# Mutating an antibody Fv against a 7-cyano-7-deazaguanine reductase

The target was NADPH-dependent 7-cyano-7-deazaguanine reductase from Chlorobium luteolum.

Target sequence: MKQEILEVFDNTYPDRDYTIEIVNPEFTSVCPKTGLPDFGTITVSYIPDKTCIELKSLKYYFLEFRNAGIFYENVTNRILDDLVAVSSPRSMTVRTEWKARGGITETVTVSHNASA

Starting heavy (HC) and light (LC) chains, each numbered sequentially: VH: EVQLLESGGGLVQPGGSLRLSCAASGFNVIDSYMSWVRQAPGKGLEWVSSIIWDLGPIYYADSVKGRFTISRDNSKNTLYLQMNSLRAEDTAVYYCARSGGDDPDDVSPLYVWGQGTTVTVSS VL: QAVLTQPASLSASPGASASLTCTLRSGIDVDWLNIYWYQQKPGSPPQYLLRYFSDSIKQQGSGVPSRFSGSKDASANAGILLISGLQSEDEADYYCMILYDLGWVFGGGTKLTVL

Nothing was measured in a lab; all structures and effects on binding were model predictions.

## The CDR1 loops

The first mutant changed HC aspartate 31, which had no steady target contact, to tyrosine. The predicted verdict was an impaired binder. Tyr31 made a backbone hydrogen bond to target Arg101, but LC Asp101 lost its salt bridge with target Arg66 and LC Trp104 left target Leu36. Those losses probably outweighed the gain, and the starting design remained the reference.

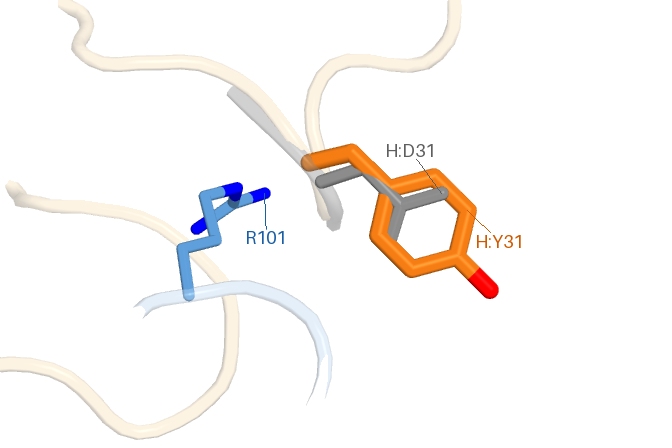
HC aspartate 31 (gray) to tyrosine (orange), with target Arg101 (blue). Here and below, any dashes link polar atoms that lie close in one sampled model; the text counts only contacts that most of the models share.

The next mutant combined HC tyrosine 33 to tryptophan with LC tryptophan 32 to methionine. Tyr33 had touched target Leu36, while Trp32 lay against target Ala68 and Ile70 and shared a backbone hydrogen bond with Gly69. The computed verdict was essentially unchanged binding, so neither was kept. Trp33 added target Pro37 and Met32 preserved those LC contacts, suggesting that both nonpolar replacements could fill the old roles.

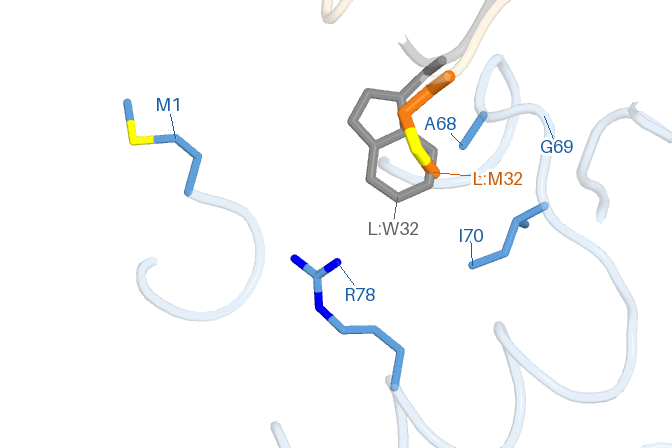
LC tryptophan 32 to methionine, with target Ala68, Gly69 and Ile70.

## The HC loops around target Arg101

HC serine 108, without a steady target contact, was mutated to aspartate, and predicted affinity held steady. Asp108 found no partner either. HC Asp105 gained a salt bridge with target Arg101, perhaps offset by lost LC contacts with target Pro32 and Leu36. The reference stood.

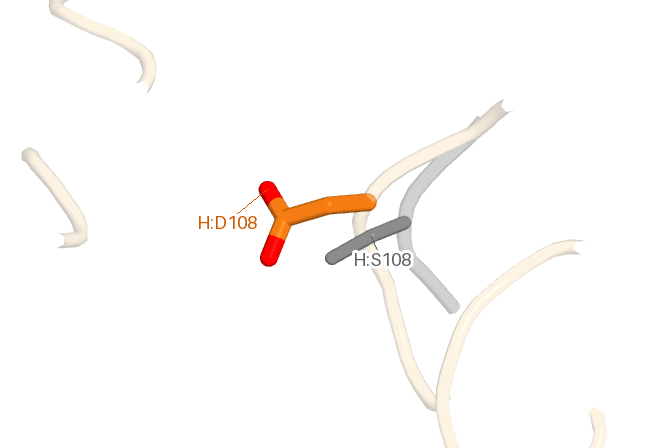
HC serine 108 to aspartate, with no target residue close enough to draw.

HC tryptophan 53 to aspartate removed a ring resting on target Leu36 and Arg101. This seemed not to matter for modelled binding and was not kept. Asp53 only grazed Arg101, but new backbone hydrogen bonds to that arginine from HC Asp31 and Ile52 may have compensated.

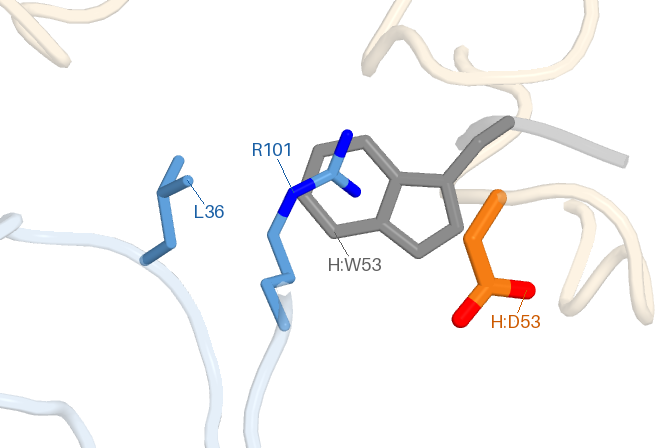
HC tryptophan 53 to aspartate, with target Leu36 and Arg101.

## Around target Asn67 and Pro32

LC phenylalanine 53 to tyrosine came with LC aspartate 101 to glutamine. Phe53 had covered target Pro32 and Gly69, while Asp101 formed a salt bridge with target Arg66 and hydrogen bonds with Asn67. According to the model, the pair decreased binding, and it was dropped. Tyr53 kept its packing and added a hydrogen bond to the Gly69 backbone, but Gln101 retained only the backbone bond to Asn67. Losing the charge was the likelier cause, though neither mutation was tested alone.

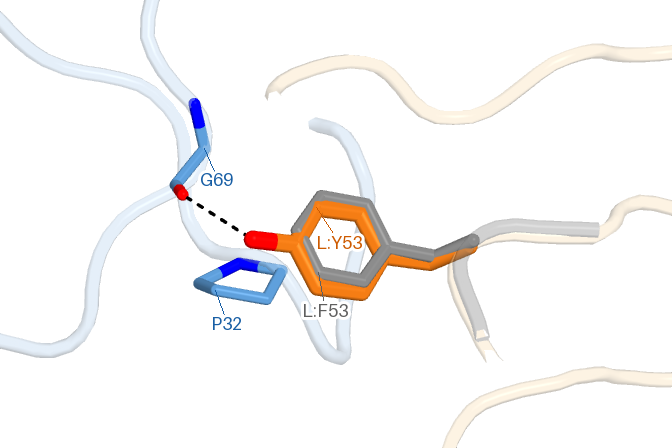
LC phenylalanine 53 to tyrosine, with target Pro32 and Gly69.

Another mutant paired HC leucine 110 to methionine with LC leucine 33 to phenylalanine. Leu110 had no lasting target contact, and Leu33 only brushed target Asn67. The prediction was an improved binder, which became the reference. Phe33 packed against Asn67, while Met110 still lacked a partner. The larger ring plausibly filled a gap, although the credit belonged to the pair.

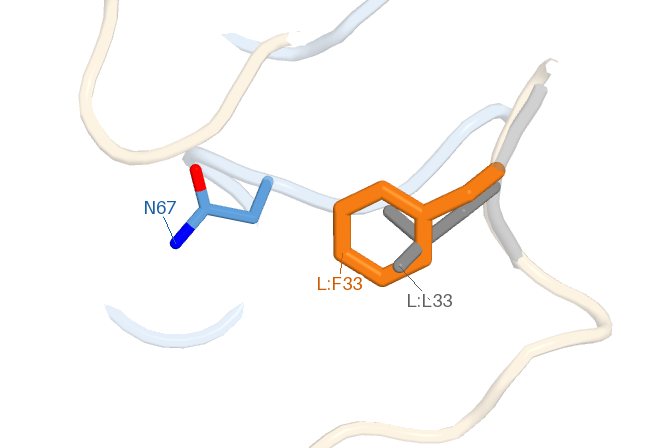
LC leucine 33 to phenylalanine, with target Asn67.

LC isoleucine 57, which sat against target Pro32 and Phe71, was changed to methionine. The verdict was reduced predicted binding, so isoleucine stayed. Met57 kept both contacts and reached target Lys33, but losses elsewhere included the hydrogen bond from LC Arg51 to the Pro32 backbone. A compact, branched side chain may have fitted better than a long, flexible one.

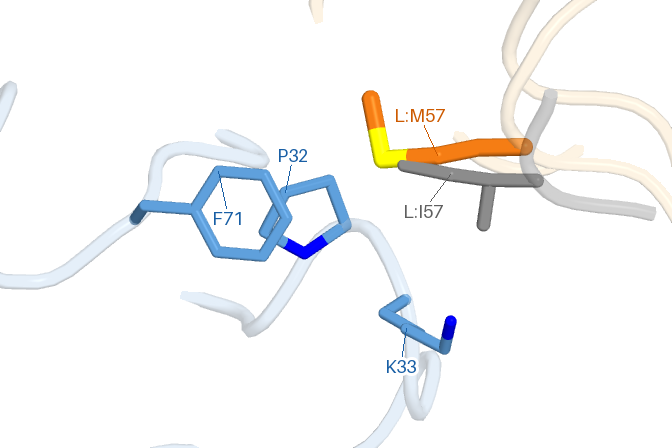
LC isoleucine 57 to methionine, with target Pro32, Lys33 and Phe71.

## Target Leu36 and CDR-H3

HC tyrosine 33, by now touching target Leu36 and Pro37, was mutated to valine. Computed affinity stayed about level, and the reference was retained. Val33 scarcely reached Leu36, and HC Pro57 left target Phe39. With tryptophan also tolerated in a pair, this position appeared undemanding about size.

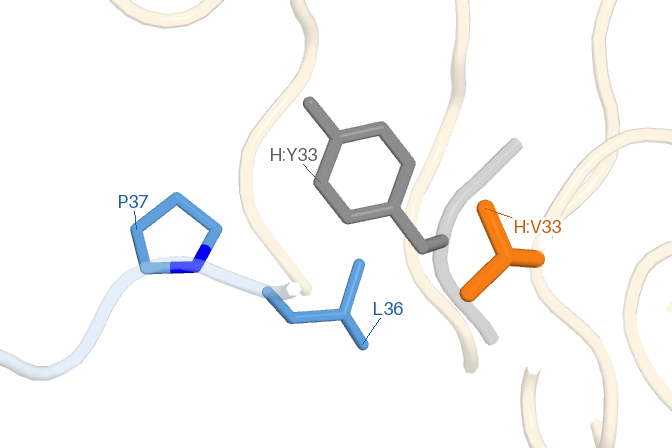
HC tyrosine 33 to valine, with target Leu36 and Pro37.

HC serine 108 to aspartate was then tried on the current reference, where the serine still lacked a steady contact. It seemed to help predicted binding slightly and was carried forward. Asp108 did not engage the target, but HC Asp102 gained a backbone-to-backbone hydrogen bond with target Gly102. Given the earlier neutral result, this suggested a small loop adjustment that depended on the surrounding sequence.

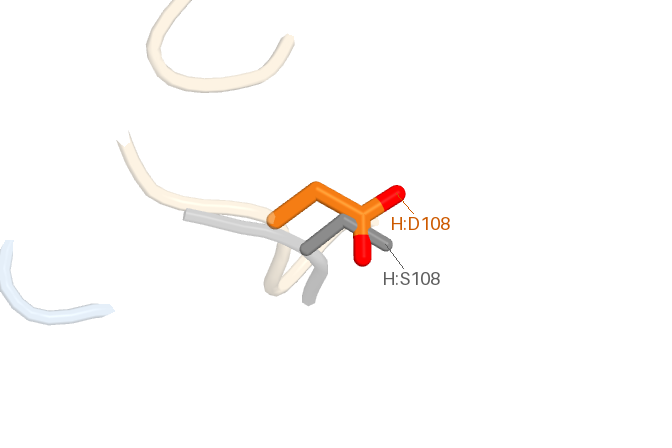
HC serine 108 to aspartate, with no target residue within drawing range.

HC serine 99 to alanine removed a hydroxyl from a residue that just skimmed target Leu36. According to the model, binding was practically unaffected, and serine stayed. Ala99 made the same marginal contact, so the hydroxyl probably contributed little.

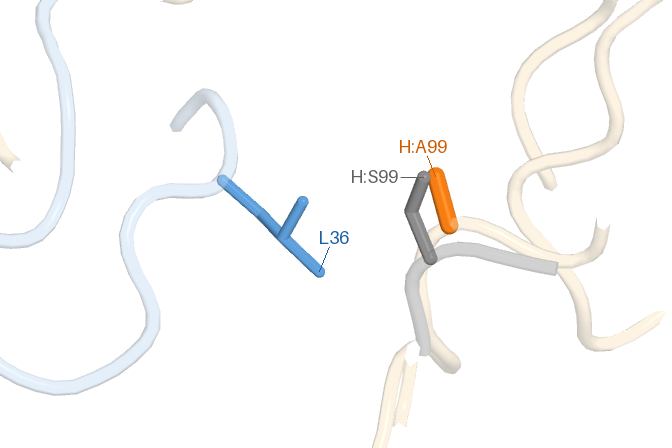
HC serine 99 to alanine, with target Leu36.

## The LC framework and neighbouring loops

LC arginine 51 to glutamate was combined with LC tyrosine 100 to leucine. Arg51, a framework residue, had hydrogen-bonded to the backbone of target Pro32 and Lys33, while Tyr100 leaned on target Asn67. The model returned a severely impaired binder, and both mutations were discarded. Leu100 still touched Asn67, but Glu51 hardly reached Lys33, and HC contacts with target Pro37 and Phe39 disappeared. Glutamate cannot donate hydrogen bonds to backbone carbonyls as arginine does, making it the likelier culprit, though it was not isolated.

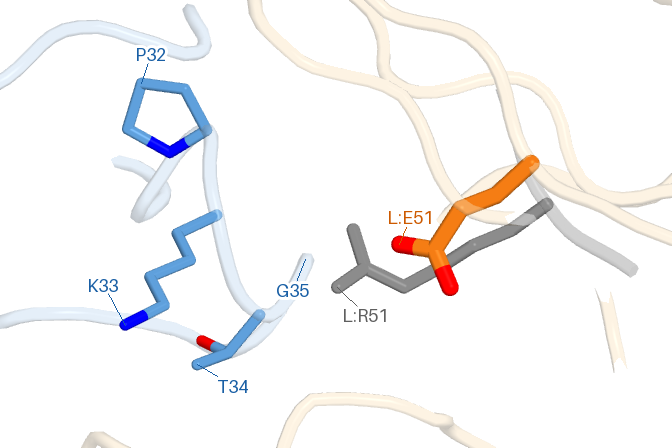
LC arginine 51 to glutamate, with target Pro32, Lys33, Thr34 and Gly35.

LC tryptophan 32 to leucine replaced a ring that now spanned target Ala68, Ile70 and Arg78. The modelled verdict was weaker binding, so tryptophan remained. Leu32 kept Ala68 and the backbone bond to target Gly69 and picked up target Met1, but lost Ile70 and Arg78. Methionine had kept Ile70 in the earlier neutral pair, so reaching that residue may have mattered more than being aromatic.

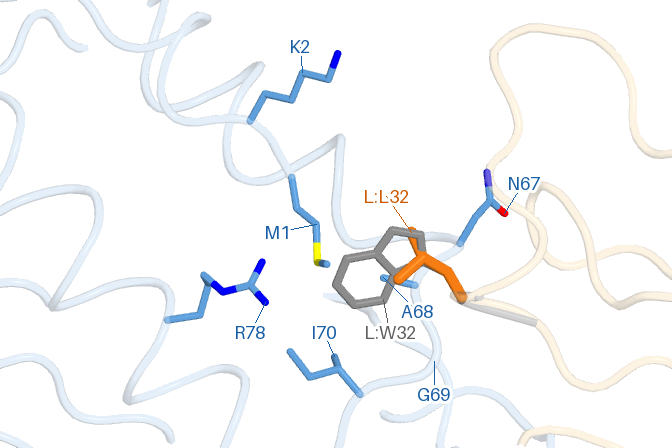
LC tryptophan 32 to leucine, with target Met1, Ala68, Gly69, Ile70 and Arg78.

## The CDR-H3 base and the LC aromatics

HC proline 109, which had no consistent target contact, was mutated to serine. Predicted affinity rose, and this mutant became the reference. Ser109 made no steady contact itself, but HC Asp105 formed a salt bridge with target Lys33, HC Asp103 met target Gly102, and LC Leu102 reached target Thr28. Removing proline's backbone constraint may have let CDR-H3 settle more favorably.

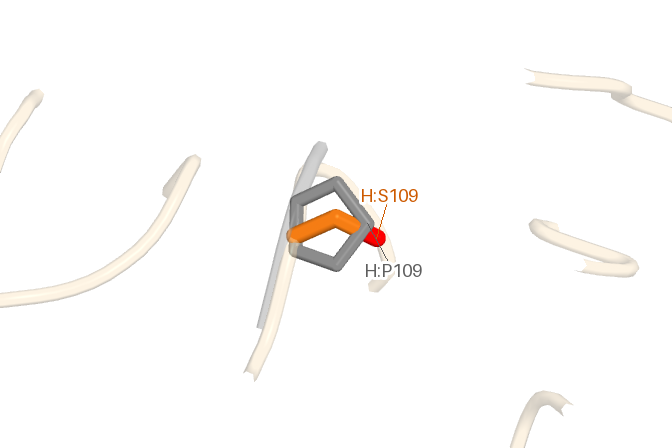
HC proline 109 to serine, with no target residue near enough to show.

LC phenylalanine 33 to glutamine was paired with LC phenylalanine 53 to isoleucine. Phe33 had rested on target Asn67, and Phe53 on target Pro32 and Gly69. The pair seemed to hurt computed binding greatly and was rejected. Gln33 traded packing for a hydrogen bond to the Asn67 backbone, and Ile53 lost Gly69. Flat rings probably covered these surfaces better, though each mutation's share was unresolved.

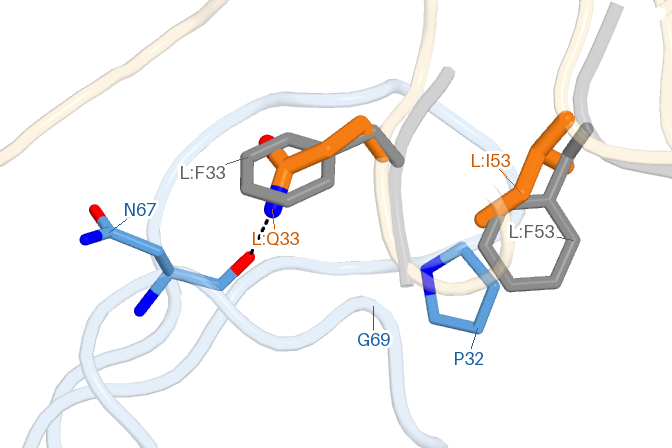
LC phenylalanine 53 to isoleucine and phenylalanine 33 to glutamine, with target Pro32, Asn67 and Gly69.

## The whole interface

The best design carried HC serine 108 to aspartate, proline 109 to serine and leucine 110 to methionine, plus LC leucine 33 to phenylalanine. It was predicted to bind far better than the start, with moderate confidence in the modelled interface.

Final sequences: VH: EVQLLESGGGLVQPGGSLRLSCAASGFNVIDSYMSWVRQAPGKGLEWVSSIIWDLGPIYYADSVKGRFTISRDNSKNTLYLQMNSLRAEDTAVYYCARSGGDDPDDVDSMYVWGQGTTVTVSS VL: QAVLTQPASLSASPGASASLTCTLRSGIDVDWFNIYWYQQKPGSPPQYLLRYFSDSIKQQGSGVPSRFSGSKDASANAGILLISGLQSEDEADYYCMILYDLGWVFGGGTKLTVL

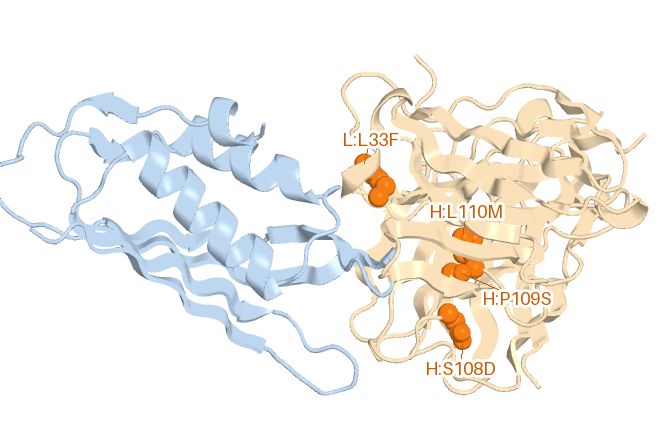
The final complex, with the target pale blue, the binder pale orange and mutated side chains as orange spheres.

The predictions favored broad LC packing along target Asn67 to Ile70, with a far-reaching nonpolar side chain at LC 32 and aromatic rings at LC 33 and 53. They also favored isoleucine at LC 57, arginine at LC 51 for the backbone around target Lys33, and aspartate at LC 101 opposite target Arg66. The evidence for LC 33, 51, 53 and 101 came only from paired mutations.

HC 33, 53 and 99 were forgiving around target Leu36. CDR-H3 did better with serine at HC 109 and perhaps aspartate at HC 108, apparently by helping the loop meet target Lys33 and Gly102. The predictions argued against removing or reversing those LC charges, shrinking the LC rings, or accepting a new hydrogen bond at the expense of established packing or a salt bridge.